The binder covered a surface of the Oceanospirillaceae flagellar brake protein made up of a helical face, where hydrophobic side chains lay among glutamates, and a short strand running into an acidic loop. The binder was an antibody Fv, numbered here sequentially along each chain.

Target: MHEMEASSEMLLESHFIWHEIRVGDLITLEANLEDDGLLLLSHDRPYQVLAKLDLAPGNQVFVVQSDITGDLVYVHPFLVASYDNSPDPSPVM

Starting design: VH: QVQLQESGPGLVKPSETLSLTCTVSGHSVSDNSWHWVRQAPGKGLEWLGVIGSGGLTRYNTPFTSRLTISVDTSKNQFSLKLSSVTAADTAVYYCARSRSKSFPHWGQGTLVTVSS VL: EIVLTQSPDFQSVTPKEKVTITCRASQSVGKNLHWYQQKPDQSPKLLIKHASTLQSGIPSRFSGSGSGTDFTLTINSLEAEDAATYYCQQSYRFRSTFGQGTKLEIK

Co-folded model of the target and the binder:
Amino acid sequence: MHEMEASSEMLLESHFIWHEIRVGDLITLEANLEDDGLLLLSHDRPYQVLAKLDLAPGNQVFVVQSDITGDLVYVHPFLVASYDNSPDPSPVM
Amino acid sequence: QVQLQESGPGLVKPSETLSLTCTVSGHSVSDNSWHWVRQAPGKGLEWLGVIGSGGLTRYNTPFTSRLTISVDTSKNQFSLKLSSVTAADTAVYYCARSRSKSFPHWGQGTLVTVSS
Amino acid sequence: EIVLTQSPDFQSVTPKEKVTITCRASQSVGKNLHWYQQKPDQSPKLLIKHASTLQSGIPSRFSGSGSGTDFTLTINSLEAEDAATYYCQQSYRFRSTFGQGTKLEIK
């Protein structure tokens, strides 16, 4: 029961993060992101969101570029610790 | 730039529903997340809840049974309904826009008094 | 629920002096901690987001530091206009709470 509620809470938070963060925004991570021990993204610096991909239900990702490898890296919304929205001068339509 | 303005009745009777509207200008209510925060006289700020651009809501735990936040995109507004009010719900109510989970934009606030 | 405890609740300060306000979270919020200033009969004003990022238009005498559970707002060389109540806000997991507030007055 509690495990299902925690999973449900994680999905809801991911949904909020997904809809609030835009291409061009800066994000920081909860922890270092590694692949087989290779550091790809550091929690100590922000990364600019280069794209948002809606790959499948429950598989929405931000795309950033690793400052270490130069590769494009997928970041799930739940891994985002904080973000900084770019200025938005658009008027109400 | 972005402006928010609260509107609604300033006096509500106990047991009734408090209903407020926040009118947004300079930005679409369909983007970002929109919050209600209140402040009882002489007290601190209390977060009530949020409605996200995807239409999902999240409420502060004490209010989950009484609070509804909704959006009207055609009027570029979002609203608060708080049911079964008591004198403890007397407060200045603020609407706010979040950016990066912080609140850089606030309405001016509107005092709602719950009294017989 | 994440509880934010500010210290002190109240402080009477002399202009030009350094003021330090602390905010302690009951569990880690990372850098999801923000500081607001509120003057009487006004809406809160965002001063610092993400623990340390000073907002545009806010005087450089304001600074913030910390991460995890312990955070500090510093005013270097207090001005008379800084008399206000200060709040910290956490936003971890899109569930916000505010600290109880710290009221600064001028001696």

Binder residues are marked heavy-chain or light-chain, and all others belong to the target. At the start, CDR-H2 and CDR-L3 lay against the helix around F16, while CDR-H3 followed the strand and loop from Y83 to D88. All structures were computed rather than measured, and each outcome came from comparing predicted interfaces.

## Design 1

Heavy-chain V50S and S100N together had a strongly unfavorable predicted effect on binding. In the starting design, the CDR-H2 valine rested on F16, and the CDR-H3 serine hydrogen-bonded to the backbone of Y83 and N85. The mutant could not be placed reliably on the target, so its contacts offered no explanation.

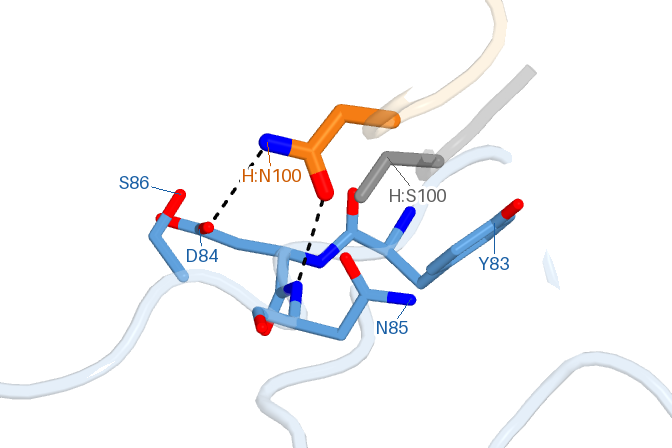
Heavy-chain S100N near Y83, D84 and N85, with the old side chain gray, the new one orange and target residues blue. Here and below, any dashes link polar atoms that lie close in one sampled model; only those that persist from model to model count as bonds in the text.

## Design 2

The computed effect of heavy-chain K101N and light-chain Y92H on affinity was highly beneficial. In CDR-H3, the lysine had packed against Y83; the asparagine kept that contact, added S82 and hydrogen-bonded to the Y83 backbone. A short amide may suit the exposed backbone of a strand. The CDR-L3 histidine only grazed E30, where the tyrosine had made no stable contact, but neighboring light-chain R93 gained a salt bridge to E30. Both mutations were carried forward.

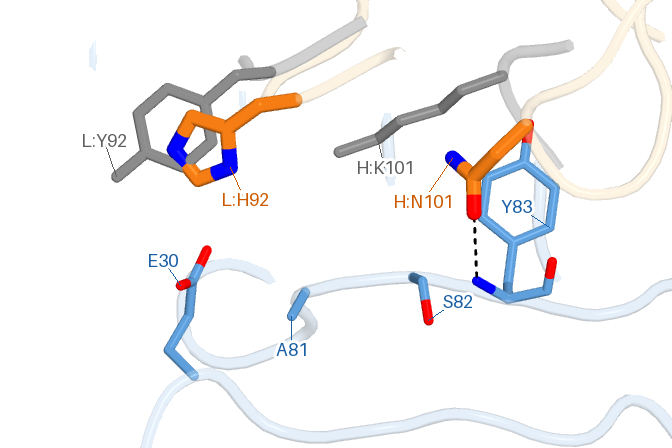
Heavy-chain K101N and light-chain Y92H with E30, S82 and Y83.

## Design 3

The complex bearing heavy-chain G54E and N101K was predicted to be looser than with the best design so far. The CDR-H2 glutamate leaned on H19, which the glycine had scarcely reached. The restored lysine formed a salt bridge with E13 but gave up S82 and the Y83 backbone bond. This was consistent with a useful role for the asparagine, although the glutamate may also have been costly on an acidic surface.

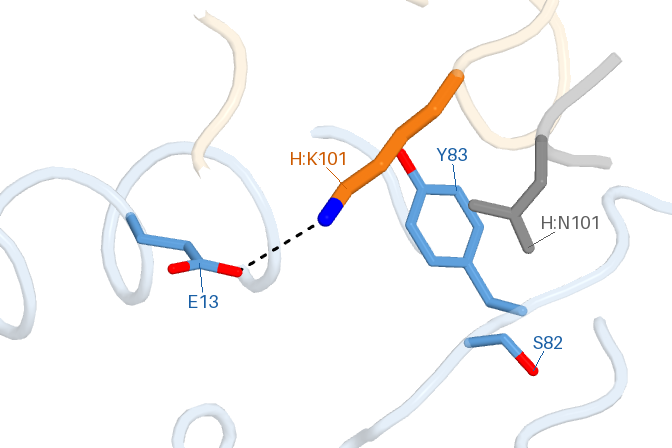
Heavy-chain N101K with E13, S82 and Y83.

## Design 4

For heavy-chain V50Y and L56W, binding was expected to fall. Both original CDR-H2 residues had packed against F16. The tyrosine left F16 and merely brushed E20, while the tryptophan kept F16 but lost the leucine's contact with L12. The salt bridge from heavy-chain R58 to E9 also disappeared. Two large rings may have fitted this patch less well than the smaller aliphatic pair.

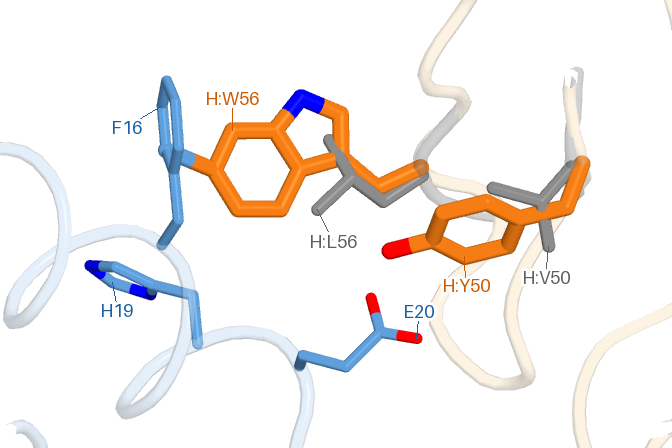
Heavy-chain V50Y and L56W with F16, H19 and E20, the old binder superimposed on the new pose.

## Design 5

Modelling suggested that heavy-chain G54Y and R99N weakened binding. The tyrosine added packing against H19. In CDR-H3, the arginine had lain against N85, bonded to the S86 backbone and paired with D88, whereas the asparagine barely reached N85. Those interactions probably mattered more than any repulsion between the arginine and nearby R22.

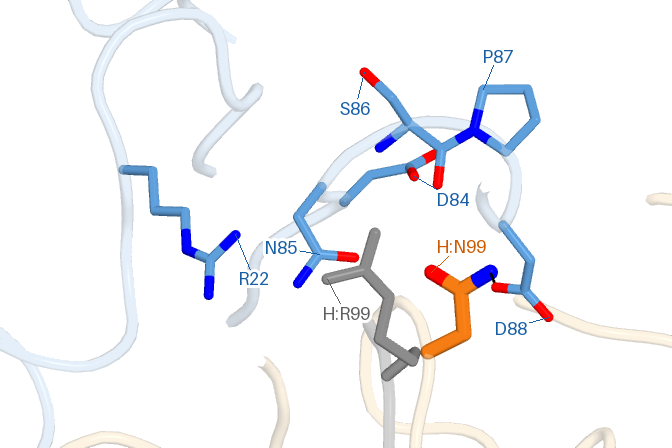
Heavy-chain R99N with R22, N85, S86 and D88.

## Design 6

The prediction for heavy-chain S100V with light-chain R93N was strongly unfavorable for binding. The serine had hydrogen-bonded to D84 and N85, and the CDR-L3 arginine had formed salt bridges with E13 and E30. No dependable pose emerged for the mutant, so the missing hydroxyl and positive charge were only plausible causes.

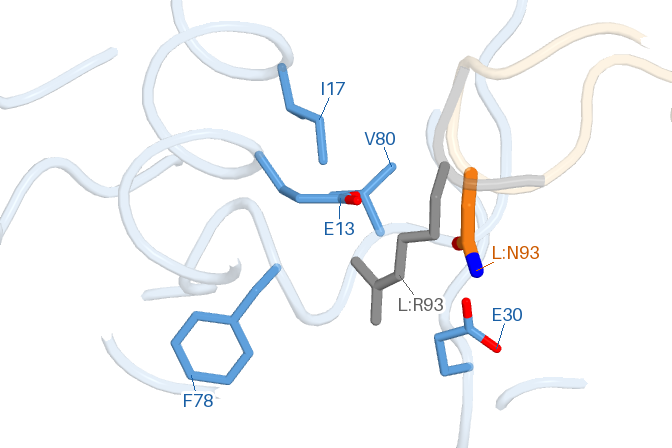
Light-chain R93N with E13, E30 and F78.

## Design 7

The modelled effect of heavy-chain S53I and light-chain F94T on affinity was beneficial. In CDR-H2, the isoleucine exchanged hydrogen bonds to H19 and E20 for packing against H19. In CDR-L3, the threonine retained the phenylalanine's contacts with F16 and I17, gave up E20 and Y83, and added E13. Nearby, light-chain R93 gained a bond to the V80 backbone. The helix apparently did not need an aromatic partner at this spot, though either mutation could have supplied the gain. Both were kept.

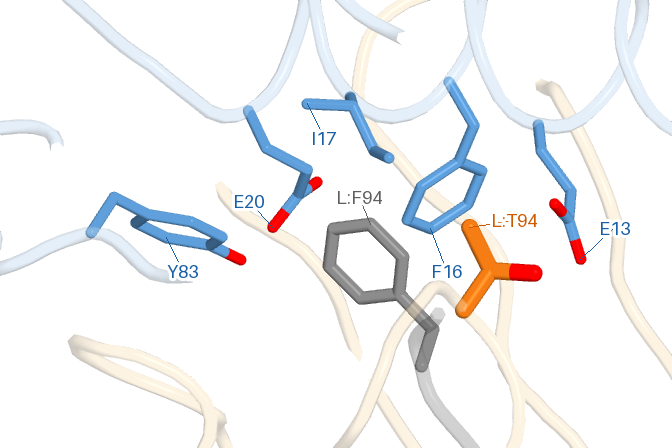
Light-chain F94T with E13, F16, I17, E20 and Y83.

## Design 8

With heavy-chain H27G and S100I, the predicted complex was much looser than with the best design so far. The glycine removed only a marginal CDR-H1 contact with D88. The isoleucine still lay against D84 and N85 but made none of the serine's hydrogen bonds, and heavy-chain R97 and R99 both lost their salt bridges to D88. A branched, nonpolar side chain here may have disturbed the seating of CDR-H3.

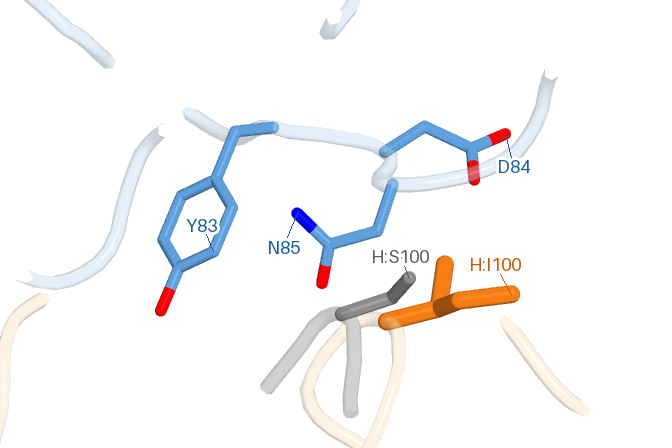
Heavy-chain S100I with Y83, D84 and N85.

## Design 9

Binding was expected to drop with heavy-chain R58Y and light-chain T94Y. The CDR-H2 tyrosine stayed on F16 and bonded to the backbone of L12 and E13, at the expense of the arginine's salt bridge to E9. The CDR-L3 tyrosine kept F16 but lost the threonine's packing against E13 and I17. The new hydrogen bonds seemingly did not repay these losses.

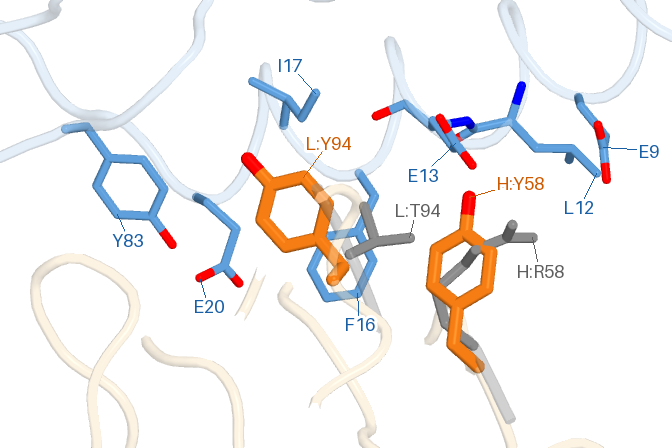
Heavy-chain R58Y and light-chain T94Y with E9, L12, E13, F16 and I17.

## Design 10

The calculations suggested that heavy-chain I53V and R99Y weakened binding. The valine preserved packing against H19, and its backbone gained a bond to E20. The tyrosine lay against N85 and D88 without the arginine's salt bridge or its bond to the S86 backbone. As in design 5, losing this arginine was the likelier cause, although neither design isolated it.

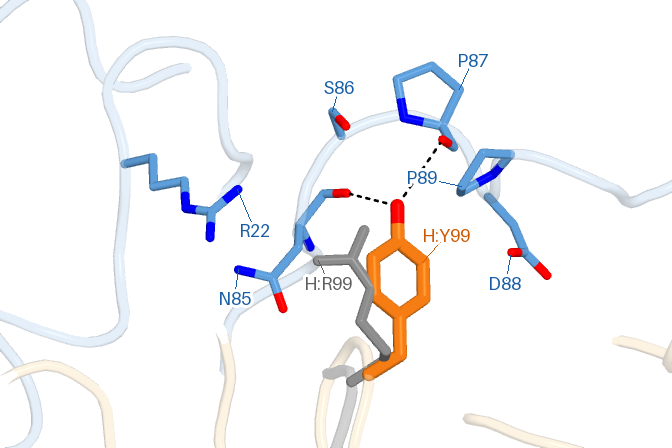
Heavy-chain R99Y with R22, N85, S86 and D88.

## Design 11

Heavy-chain G52S and S98T had essentially no predicted effect on binding. The CDR-H2 serine settled against F16, which the glycine had only skimmed. The CDR-H3 threonine, like the serine before it, remained at the fringe of E20. Small gains and losses elsewhere may have cancelled, and the mutations were not retained.

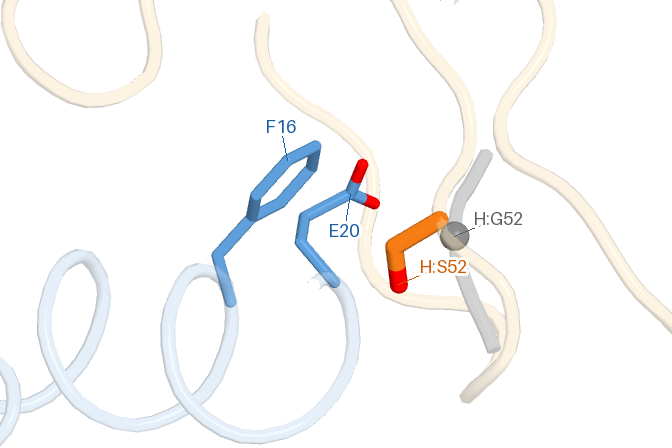
Heavy-chain G52S with F16 and E20.

## Design 12

The computed effect of heavy-chain S33V and I53H on affinity was detrimental. In CDR-H1, the valine lacked the serine's hydrogen bond to E20. The histidine bonded to E20 itself but abandoned the isoleucine's packing against H19, and CDR-H3 lost some contact with N85. Giving E20 a different partner did not appear to offset these changes.

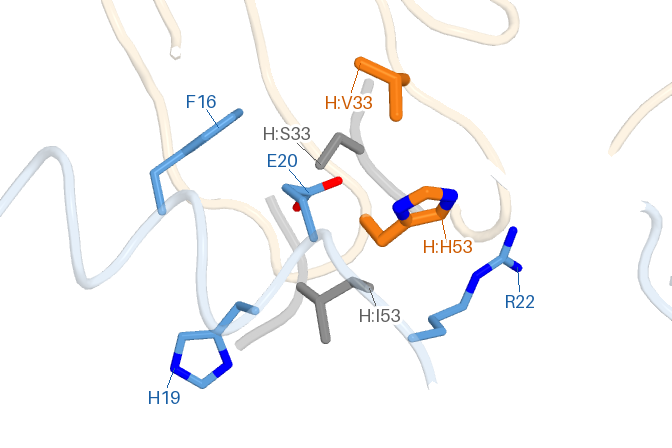
Heavy-chain S33V and I53H with F16, H19, E20 and R22.

## Design 13

Heavy-chain V50S and light-chain H50N gave a complex predicted to be far looser than with the best design so far. The serine hardly reached F16, where the valine had packed. In CDR-L2, the histidine had bonded to the Y83 backbone and rested on D84; the asparagine hydrogen-bonded to D84 instead. Heavy-chain V50S had also accompanied the large decline in design 1, suggesting that F16 favored a nonpolar neighbor.

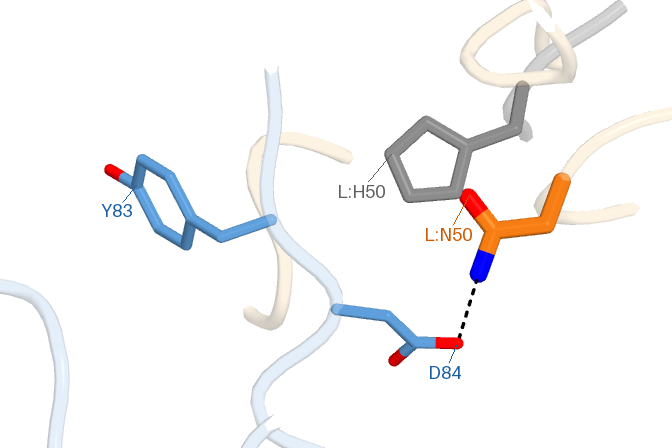
Light-chain H50N with Y83 and D84.

## Design 14

For heavy-chain H27R and I53P, binding was expected to rise. The histidine had only grazed D88, whereas the longer, positively charged arginine packed against it and formed a salt bridge. The proline kept the isoleucine's contact with H19, extended it to E20 and may have stiffened CDR-H2. Their contributions could not be separated, and both were carried forward.

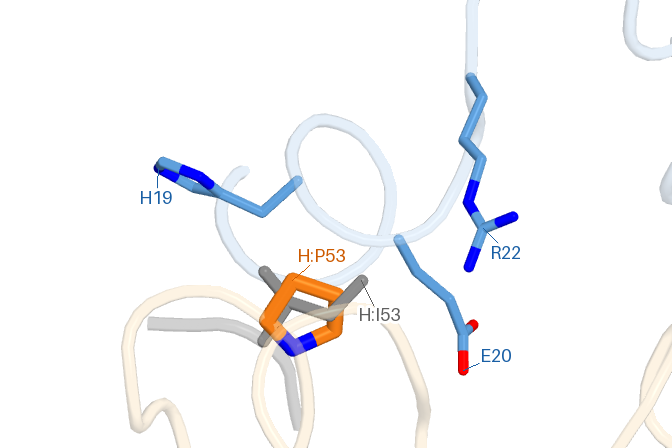
Heavy-chain I53P with H19, E20 and R22.

## Design 15

Modelling suggested that heavy-chain R58S and light-chain R95V greatly weakened binding. Both arginines, in CDR-H2 and CDR-L3 respectively, had formed salt bridges with E9, and the heavy-chain one had also lain against F16. Neither replacement maintained contact with the target. Short, neutral side chains presumably left this end of the helix poorly anchored.

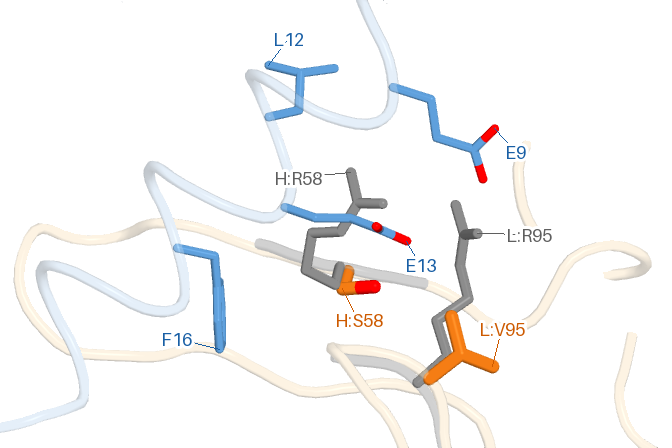
Heavy-chain R58S and light-chain R95V with E9, L12, E13 and F16.

## Final design and target preferences

Design 14 was the best overall, with predicted binding far stronger than at the start. It carried heavy-chain H27R, S53P and K101N, together with light-chain Y92H and F94T.

Final design: VH: QVQLQESGPGLVKPSETLSLTCTVSGRSVSDNSWHWVRQAPGKGLEWLGVIGPGGLTRYNTPFTSRLTISVDTSKNQFSLKLSSVTAADTAVYYCARSRSNSFPHWGQGTLVTVSS VL: EIVLTQSPDFQSVTPKEKVTITCRASQSVGKNLHWYQQKPDQSPKLLIKHASTLQSGIPSRFSGSGSGTDFTLTINSLEAEDAATYYCQQSHRTRSTFGQGTKLEIK

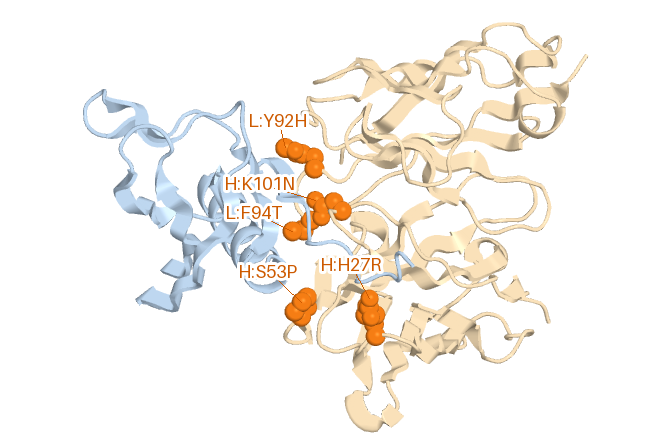
The final complex, with the target pale blue, the binder pale orange and side chains that differ from the start as orange spheres.

Because mutations came in pairs, preferences at single positions remained inferences. The predictions favored arginines facing the target's acidic residues: heavy-chain 27, 97 and 99 at D88, heavy-chain 58 and light-chain 95 at E9, and light-chain 93 near E13 and E30. Along the strand and adjoining loop, they favored small hydrogen-bonding side chains, namely heavy-chain S100 and N101. On the helix, they favored compact packing from heavy-chain V50, P53 and L56 and light-chain T94, with heavy-chain S33 bonding to E20.

The predictions argued against neutral replacements for the arginines that were varied, branched nonpolar residues at heavy-chain 100, serine at heavy-chain 50, and added aromatic bulk around F16.